# Mutating a minibinder against a DUF2442 domain-containing protein

The target was a bacterial DUF2442 domain-containing protein.

Target sequence: MNISPKSVRFDESTMWVTLEDGQILTVPLAQFPALLNATPAQRQDCETSAYGLHWDALDEDISIEGLIVGKPIAKPATHTNASALSAR

Starting minibinder: PNVDEMTISQVVALARRLVDSGNVDEGVGVLERAKAKGRATDEEFENGMDFVMYAVKRRLRRLAAAQ

Predicted starting complex, target first:
């Protein structure tokens, strides 16, 4: 149901979130301008919690639930698992 | 409200959105109600509250900066 985040990785346009069950979520940085505009060091200064990711210096929080089921950005229909697939 | 039909993860997400909208007492309240009805373990409640408190921290910083 809820799988806690374990770690994050970045390239120039994408964040990959590894969950504790080994699942990897692909997240376009364009969805999160604070992260898009951040330095690599700022992006890596991330706290994990049971339900999300937190960048205190950027005032940014991302919900794992929101990444899986309720993405608010240009993604295909939500009745499939396309949100994770379309985000690549 | 239909919080009685929601999973704890969904309650936590609702609580966070309530806090983001400025309804902090309602956000904490939905988590407290879920715990009181036995729909969340103590650990799930603490984890949910920790997550919601990030949104509270963001709000307090905005208020402090605006003073």
């Amino acid at each position: 149901m809820n799988i806690s985040p374990k770690s994050v990785r970045f390239d120039e346009s994408t964040m990959w979130v590894t969950l504790e069950d080994g699942q990897i979520l692909t997240v376009p940085l364009a969805q999160f301008p604070a992260l898009l505009n951040a330095t690599p060091a700022q992006r890596q200064d991330c706290e994990t919690s049971a339900y999300g990711l937190h960048w205190d210096a950027l005032d940014e929080d991302i919900s794992i639930e929101g990444l899986i089921v309720g993405k608010p950005i240009a993604k295909p229909a939500t009745h499939t698992n396309a949100s994770a697939l379309s985000a690549r | 409200p239909n919080v009685d039909e929601m999973t704890i993860s969904q309650v936590v997400a609702l609580a966070r959105r309530l806090v983001d909208s400025g309804n902090v007492d309602e956000g904490v309240g939905v988590l407290e109600r879920a715990k009181a009805k036995g729909r969340a373990t103590d650990e799930e409640f603490e984890n949910g509250m920790d997550f919601v408190m990030y949104a509270v921290k963001r709000r307090l910083r905005r208020l402090a900066a605006a003073q």

Every structure and outcome here was predicted by computer, and none was measured in a binding experiment.

## Round 1: arginine 58 to asparagine

Arg58, on the binder's third helix, formed salt bridges with target Asp56, Asp59 and Asp61. Asparagine was predicted to impair binding, so the starting design remained the baseline. The variant could not be placed reliably, probably because a short, neutral amide cannot replace a long cation among aspartates.

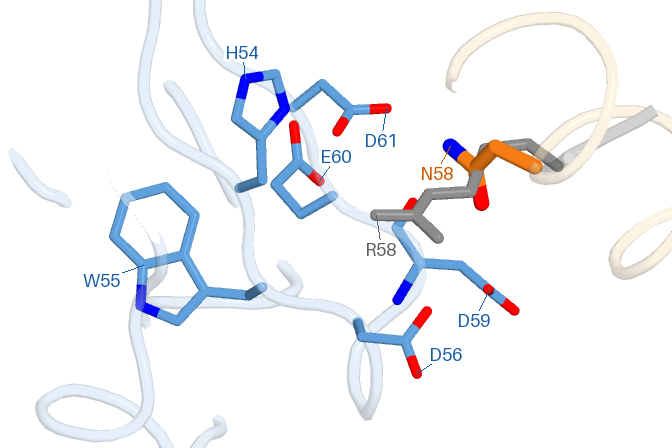
Arginine 58 to asparagine, overlaid on the earlier pose, with the old side chain gray, the new one orange and target residues, including Asp56, Asp59 and Asp61, blue. The close-ups each come from a single predicted structure, whose polar contacts are dashed; the discussion ignores those that don't recur across predictions.

## Round 2: serine 9 to proline, arginine 16 to glutamine

On the binder's first helix, Ser9 grazed target Met1, Asn2, Tyr51 and Glu65, while Arg16 paired with target Asp61. The double mutant outperformed by a wide margin in silico and became the baseline.

Its Pro9 rested against target Ile3 and Tyr51, and its Gln16 hydrogen-bonded to the backbone of target Asp61. Proline can brace the start of a helix and offers a compact nonpolar surface, though either mutation could have driven the gain.

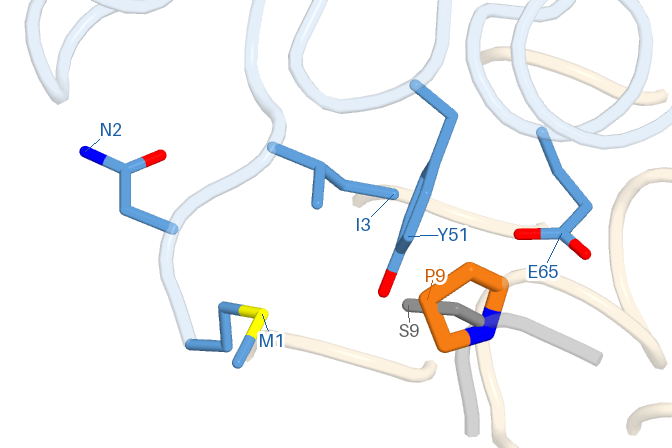
Serine 9 to proline, near target Met1, Asn2, Ile3 and Tyr51.

## Round 3: tyrosine 54 to arginine

Binder Tyr54 hydrogen-bonded to target Glu47 and lay against target His54 and Asp61. Arginine left predicted binding about the same and was not kept. It formed a salt bridge with target Glu47, but binder Lys57 and Arg61 lost their links to target Asp56, perhaps cancelling the benefit.

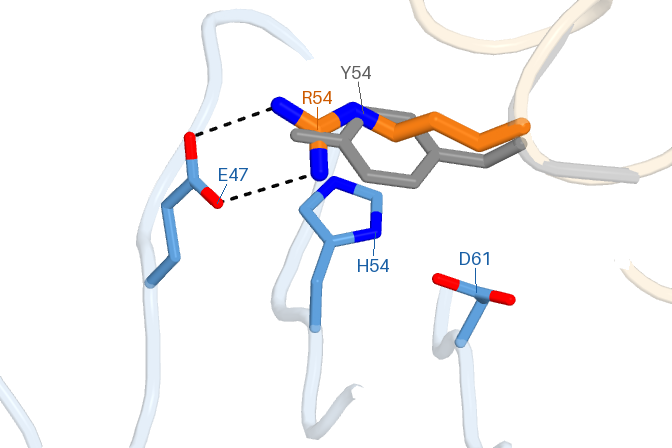
Tyrosine 54 to arginine, overlaid on the new pose, with target Glu47, His54 and Asp61.

## Round 4: arginine 58 to glutamate

In the baseline, binder Arg58 leaned on target Asp59 and formed a salt bridge with target Asp61. The glutamate variant was expected to be a much weaker binder and was dropped. No trustworthy arrangement emerged, consistent with repulsion between the new carboxylate and the acidic patch.

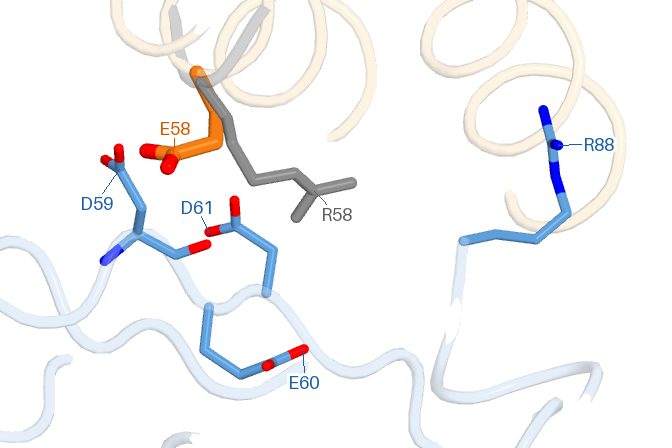
Arginine 58 to glutamate, overlaid on the earlier pose, with target Asp59, Glu60 and Asp61.

## Round 5: alanine 13 to histidine

Binder Ala13 sat against target Glu65. Histidine was predicted to improve binding and joined the baseline. It kept that contact, reached target Gly66 and hydrogen-bonded to target Ser63. The polar ring apparently used space and a bonding partner unavailable to a methyl group.

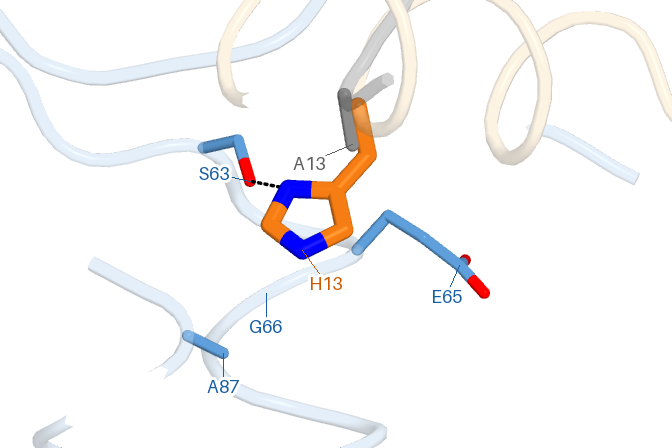
Alanine 13 to histidine, beside target Ser63, Glu65 and Gly66.

## Round 6: glycine 48 to tyrosine

Gly48, on the binder's third helix, only brushed target Tyr51. Tyrosine underperformed badly in silico, and glycine stayed. The new ring met target Tyr51, but the binder shifted, pulling its Pro9 off that residue and its Gln10 and His13 off target Glu65. There was probably too little room for the ring.

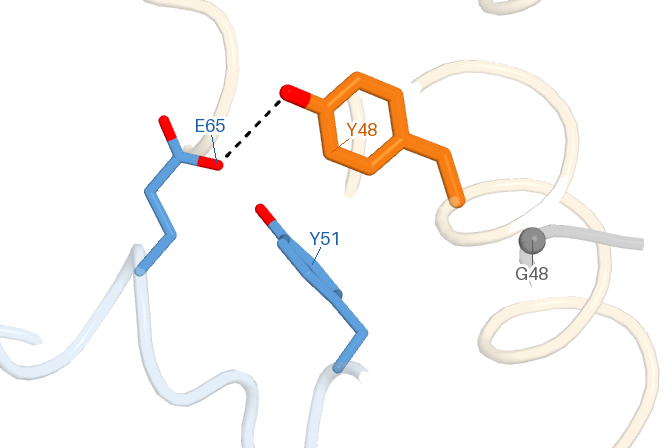
Glycine 48 to tyrosine, with target Tyr51 and Glu65.

## Round 7: arginine 17 to alanine

Arg17, on the binder's first helix, had no lasting contact with the target. Alanine performed about equally in silico and was not adopted. It found no partner either, suggesting that this position lay outside the core interface, although binder Arg58 gained a salt bridge with target Asp61.

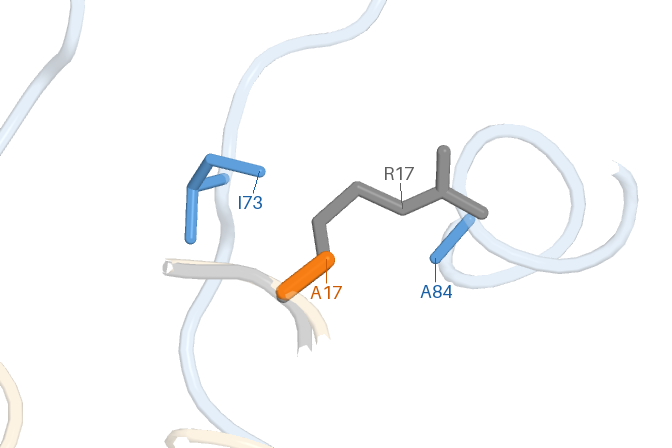
Arginine 17 to alanine, overlaid on the new pose, with target Ile73 and Ala84.

## Round 8: glycine 48 to valine

Binder Gly48, in glancing contact with target Tyr51, next became valine. This was predicted to impair binding severely, and the baseline stood. Valine pressed on target Tyr51 and the binder again moved, breaking the hydrogen bond from its His13 to target Ser63. Even this smaller, branched side chain seemed to obstruct close approach.

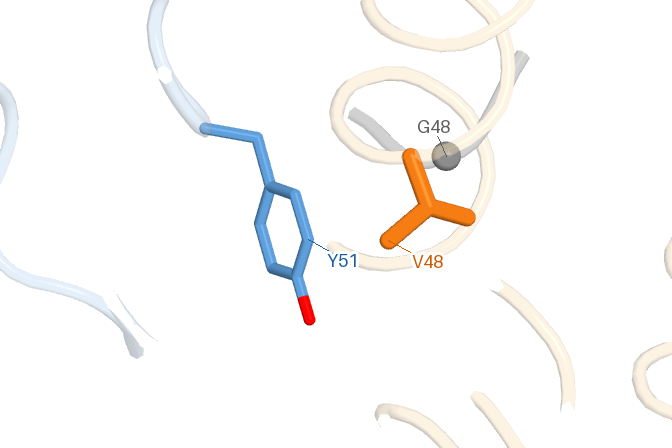
Glycine 48 to valine, overlaid on the new pose, with target Tyr51.

## Round 9: arginine 17 to asparagine

Binder Arg17, still lacking a steady target partner, was changed to asparagine. Expected binding hardly moved, so arginine remained. Like alanine, asparagine made no persistent contact, and binder Arg58 picked up target Asp61. Neutral residues appeared to be tolerated here.

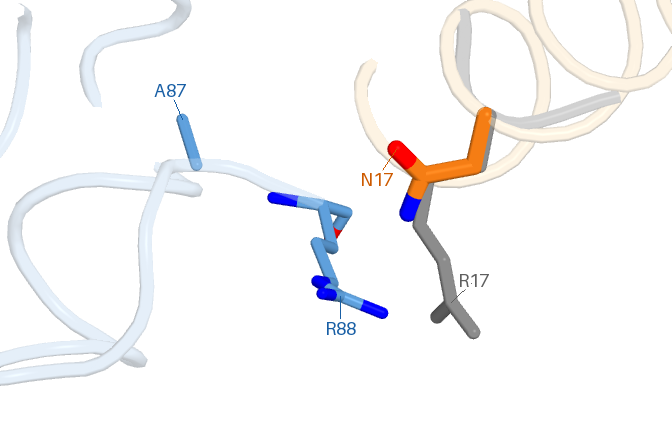
Arginine 17 to asparagine, with target Ala87 and Arg88.

## Round 10: proline 9 to isoleucine, glutamate 44 to lysine

Binder Pro9 nestled against target Met1, Asn2 and Tyr51, while Glu44, on the third helix, skimmed the same tyrosine. The pair was expected to make a far weaker binder and was discarded. The variant had no dependable placement. Losing proline's rigid shape, reversing the charge at position 44, or both could have been responsible.

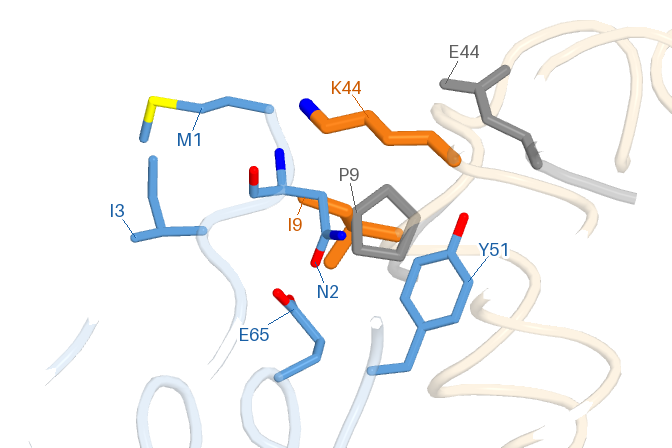
Proline 9 to isoleucine and glutamate 44 to lysine, overlaid on the earlier pose, with target Met1, Asn2 and Tyr51.

## Round 11: aspartate 20 to asparagine

Asp20, on the binder's first helix, made only marginal contact with target Arg88. Asparagine outperformed in silico and was carried forward.

Asn20 held no stable contact itself, but binder Arg58 gained salt bridges with target Asp56 and Asp59 and settled against target Asp61. Removing a negative charge may have made the binder a better match for this acidic surface.

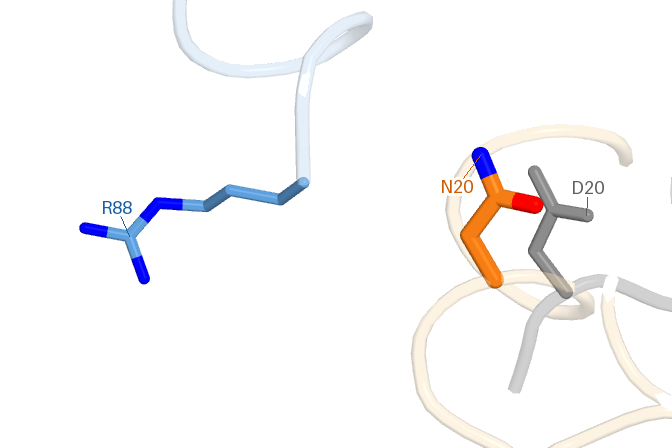
Aspartate 20 to asparagine, with target Arg88.

## Round 12: aspartate 50 to glutamate, alanine 55 to valine

On the binder's third helix, Asp50 had no regular partner and Ala55 just reached target Asp61. Together the mutations were predicted to impair binding sharply, and neither was kept.

Binder Glu50 hydrogen-bonded to target Tyr51, and Val55 met target Asp61. The binder shifted, however, and its Pro9 and Val12 lost target Tyr51. The new contacts probably came at the expense of more useful packing.

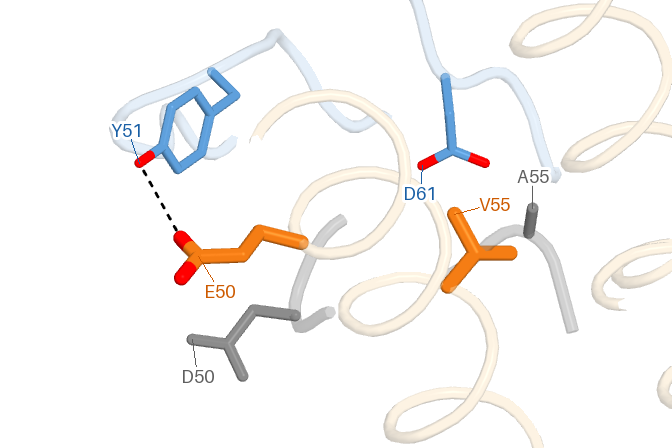
Aspartate 50 to glutamate and alanine 55 to valine, with target Tyr51 and Asp61.

## Round 13: glutamine 10 to tyrosine

Gln10, on the binder's first helix, lay against target Glu65. Tyrosine underperformed heavily in silico and was set aside. It touched both target Glu65 and Val69, but binder Lys57 and Arg61 lost bonds to target Asp56. Bulk at one end of the interface may have loosened the other.

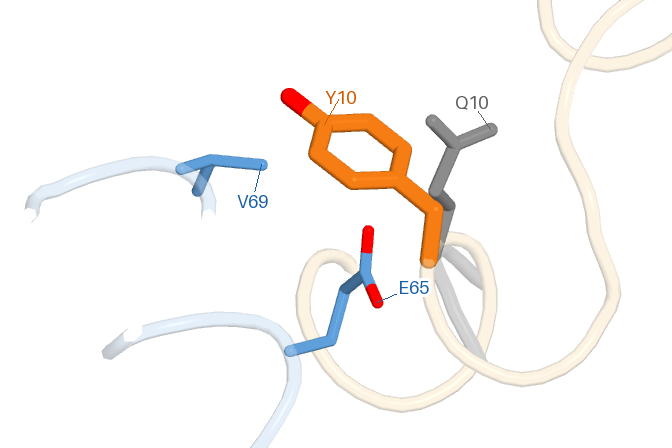
Glutamine 10 to tyrosine, beside target Glu65 and Val69.

## Round 14: isoleucine 8 to valine, asparagine 47 to aspartate

Binder Ile8 grazed target Tyr51 from the first helix, and Asn47 rested on target Ala50 and Tyr51 from the third. The variant was expected to be a weaker binder, leaving the baseline unchanged. Its Val8 now packed against target Tyr51, and its Asp47 kept asparagine's neighbors. These contacts did not explain the decline.

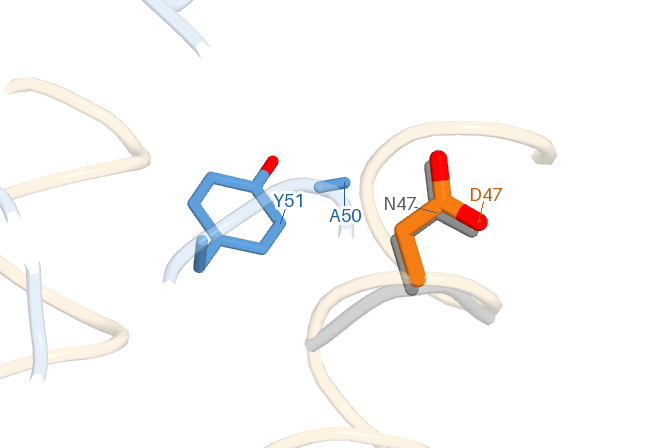
Asparagine 47 to aspartate, beside target Ala50 and Tyr51.

## Round 15: asparagine 47 to aspartate, alanine 55 to valine

Binder Asn47 contacted target Ala50 and Tyr51, while Ala55 lightly touched target Asp61. Predicted binding was essentially unchanged, and the pair was not adopted.

Asp47 preserved the packing, and Val55 contacted target Asp61 as binder Tyr54 let go of it. Since valine was tolerated here, the loss in round 12 more likely involved binder Glu50, alone or in combination.

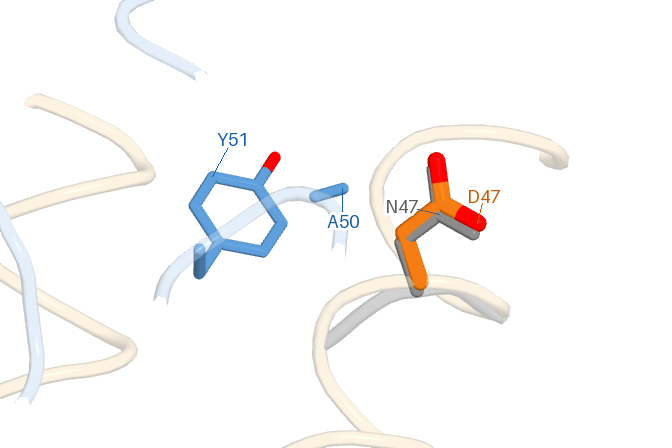
Asparagine 47 to aspartate, with target Ala50 and Tyr51.

## Round 16: arginine 17 to glutamate

Binder Arg17 had no sustained contact in this baseline either. Glutamate was predicted to impair binding and was rejected. It also lacked a partner, yet binder Arg58 lost its salt bridges to target Asp56 and Asp59. Neutral replacements had been harmless on the previous baseline, so the added negative charge was the likelier cause.

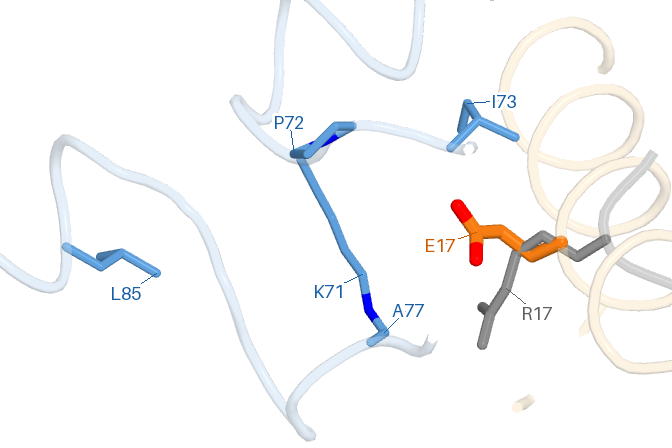
Arginine 17 to glutamate, with target Lys71, Pro72, Ile73, Ala77 and Leu85.

## Round 17: arginine 17 to glutamate, alanine 55 to valine

Binder Arg17 had no firm hold on the target, and Ala55 scarcely met target Asp61. The double mutant roughly matched the baseline in silico and did not replace it. Its Glu17 remained unpaired, while its Val55 leaned on target Asp61. Comparison with round 16 suggested that valine offset the cost of glutamate, possibly through this packing.

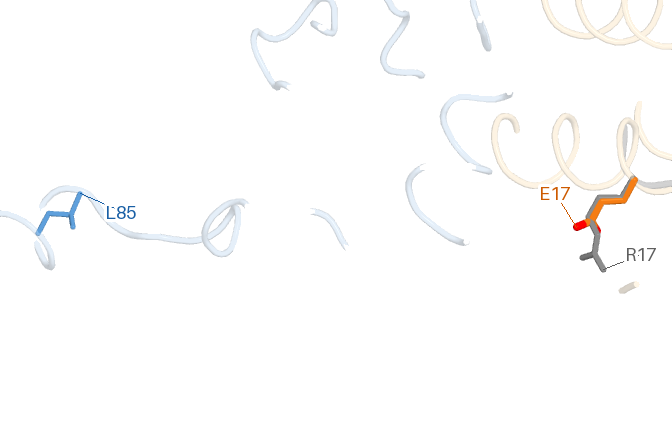
Arginine 17 to glutamate, with target Leu85.

## Round 18: histidine 13 to alanine, arginine 17 to glutamate

Binder His13 hydrogen-bonded to target Ser63 and touched target Glu65 and Gly66, whereas Arg17 had no consistent partner. This variant was expected to be a much weaker binder and was not kept.

Ala13 retained only target Glu65, and binder Arg58 lost its salt bridge with target Asp56. The drop exceeded that from glutamate alone, supporting a contribution from histidine.

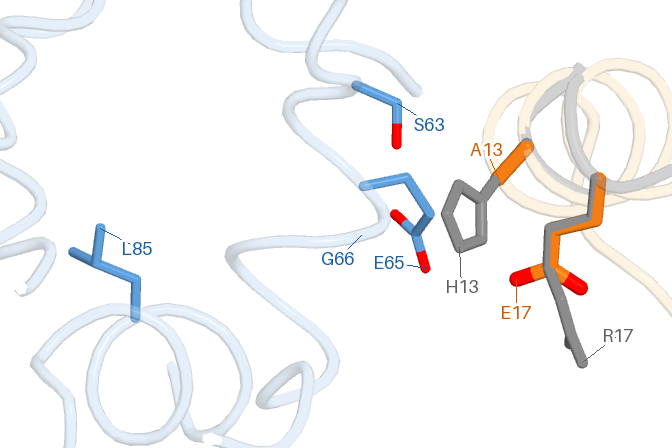
Histidine 13 to alanine and arginine 17 to glutamate, with target Ser63, Glu65, Gly66 and Leu85.

## The final design

The best design came from round 11 and carried serine 9 to proline, alanine 13 to histidine, arginine 16 to glutamine and aspartate 20 to asparagine. It far outperformed the start in silico, and its interface was predicted with confidence.

Final sequence: PNVDEMTIPQVVHLAQRLVNSGNVDEGVGVLERAKAKGRATDEEFENGMDFVMYAVKRRLRRLAAAQ

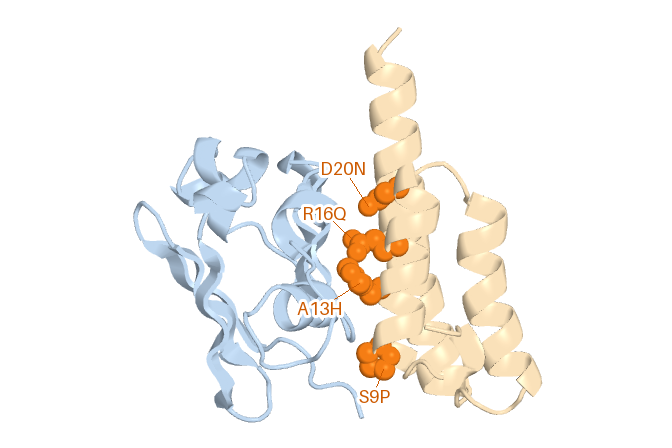
The whole final complex, with the target pale blue, the binder pale orange and side chains that differ from the start as orange spheres.

## What this target wants

The predictions favored long, positive side chains facing target Asp56, Asp59 and Asp61. Binder Arg58 was central, flanked by Lys57 and Arg61, and both of its replacements underperformed. Charge seemed to matter beyond direct contacts too: asparagine beat aspartate at binder position 20, and position 17 was better left positive or neutral.

Around target Tyr51, the favored binder packed closely through Pro9, Val12, Asn47 and aromatic Phe51, with Gly48 apparently leaving clearance. Hydrogen-bonding side chains completed the interface, linking binder His13 to target Ser63, Gln16 to the backbone of target Asp61, and Tyr54 to target Glu47.

The predictions disfavored an acid at binder position 58, valine or tyrosine at 48, tyrosine at 10 and a return to alanine at 13. Extra bulk tended to help only when the packing around target Tyr51 and the salt bridges to the acidic patch survived it.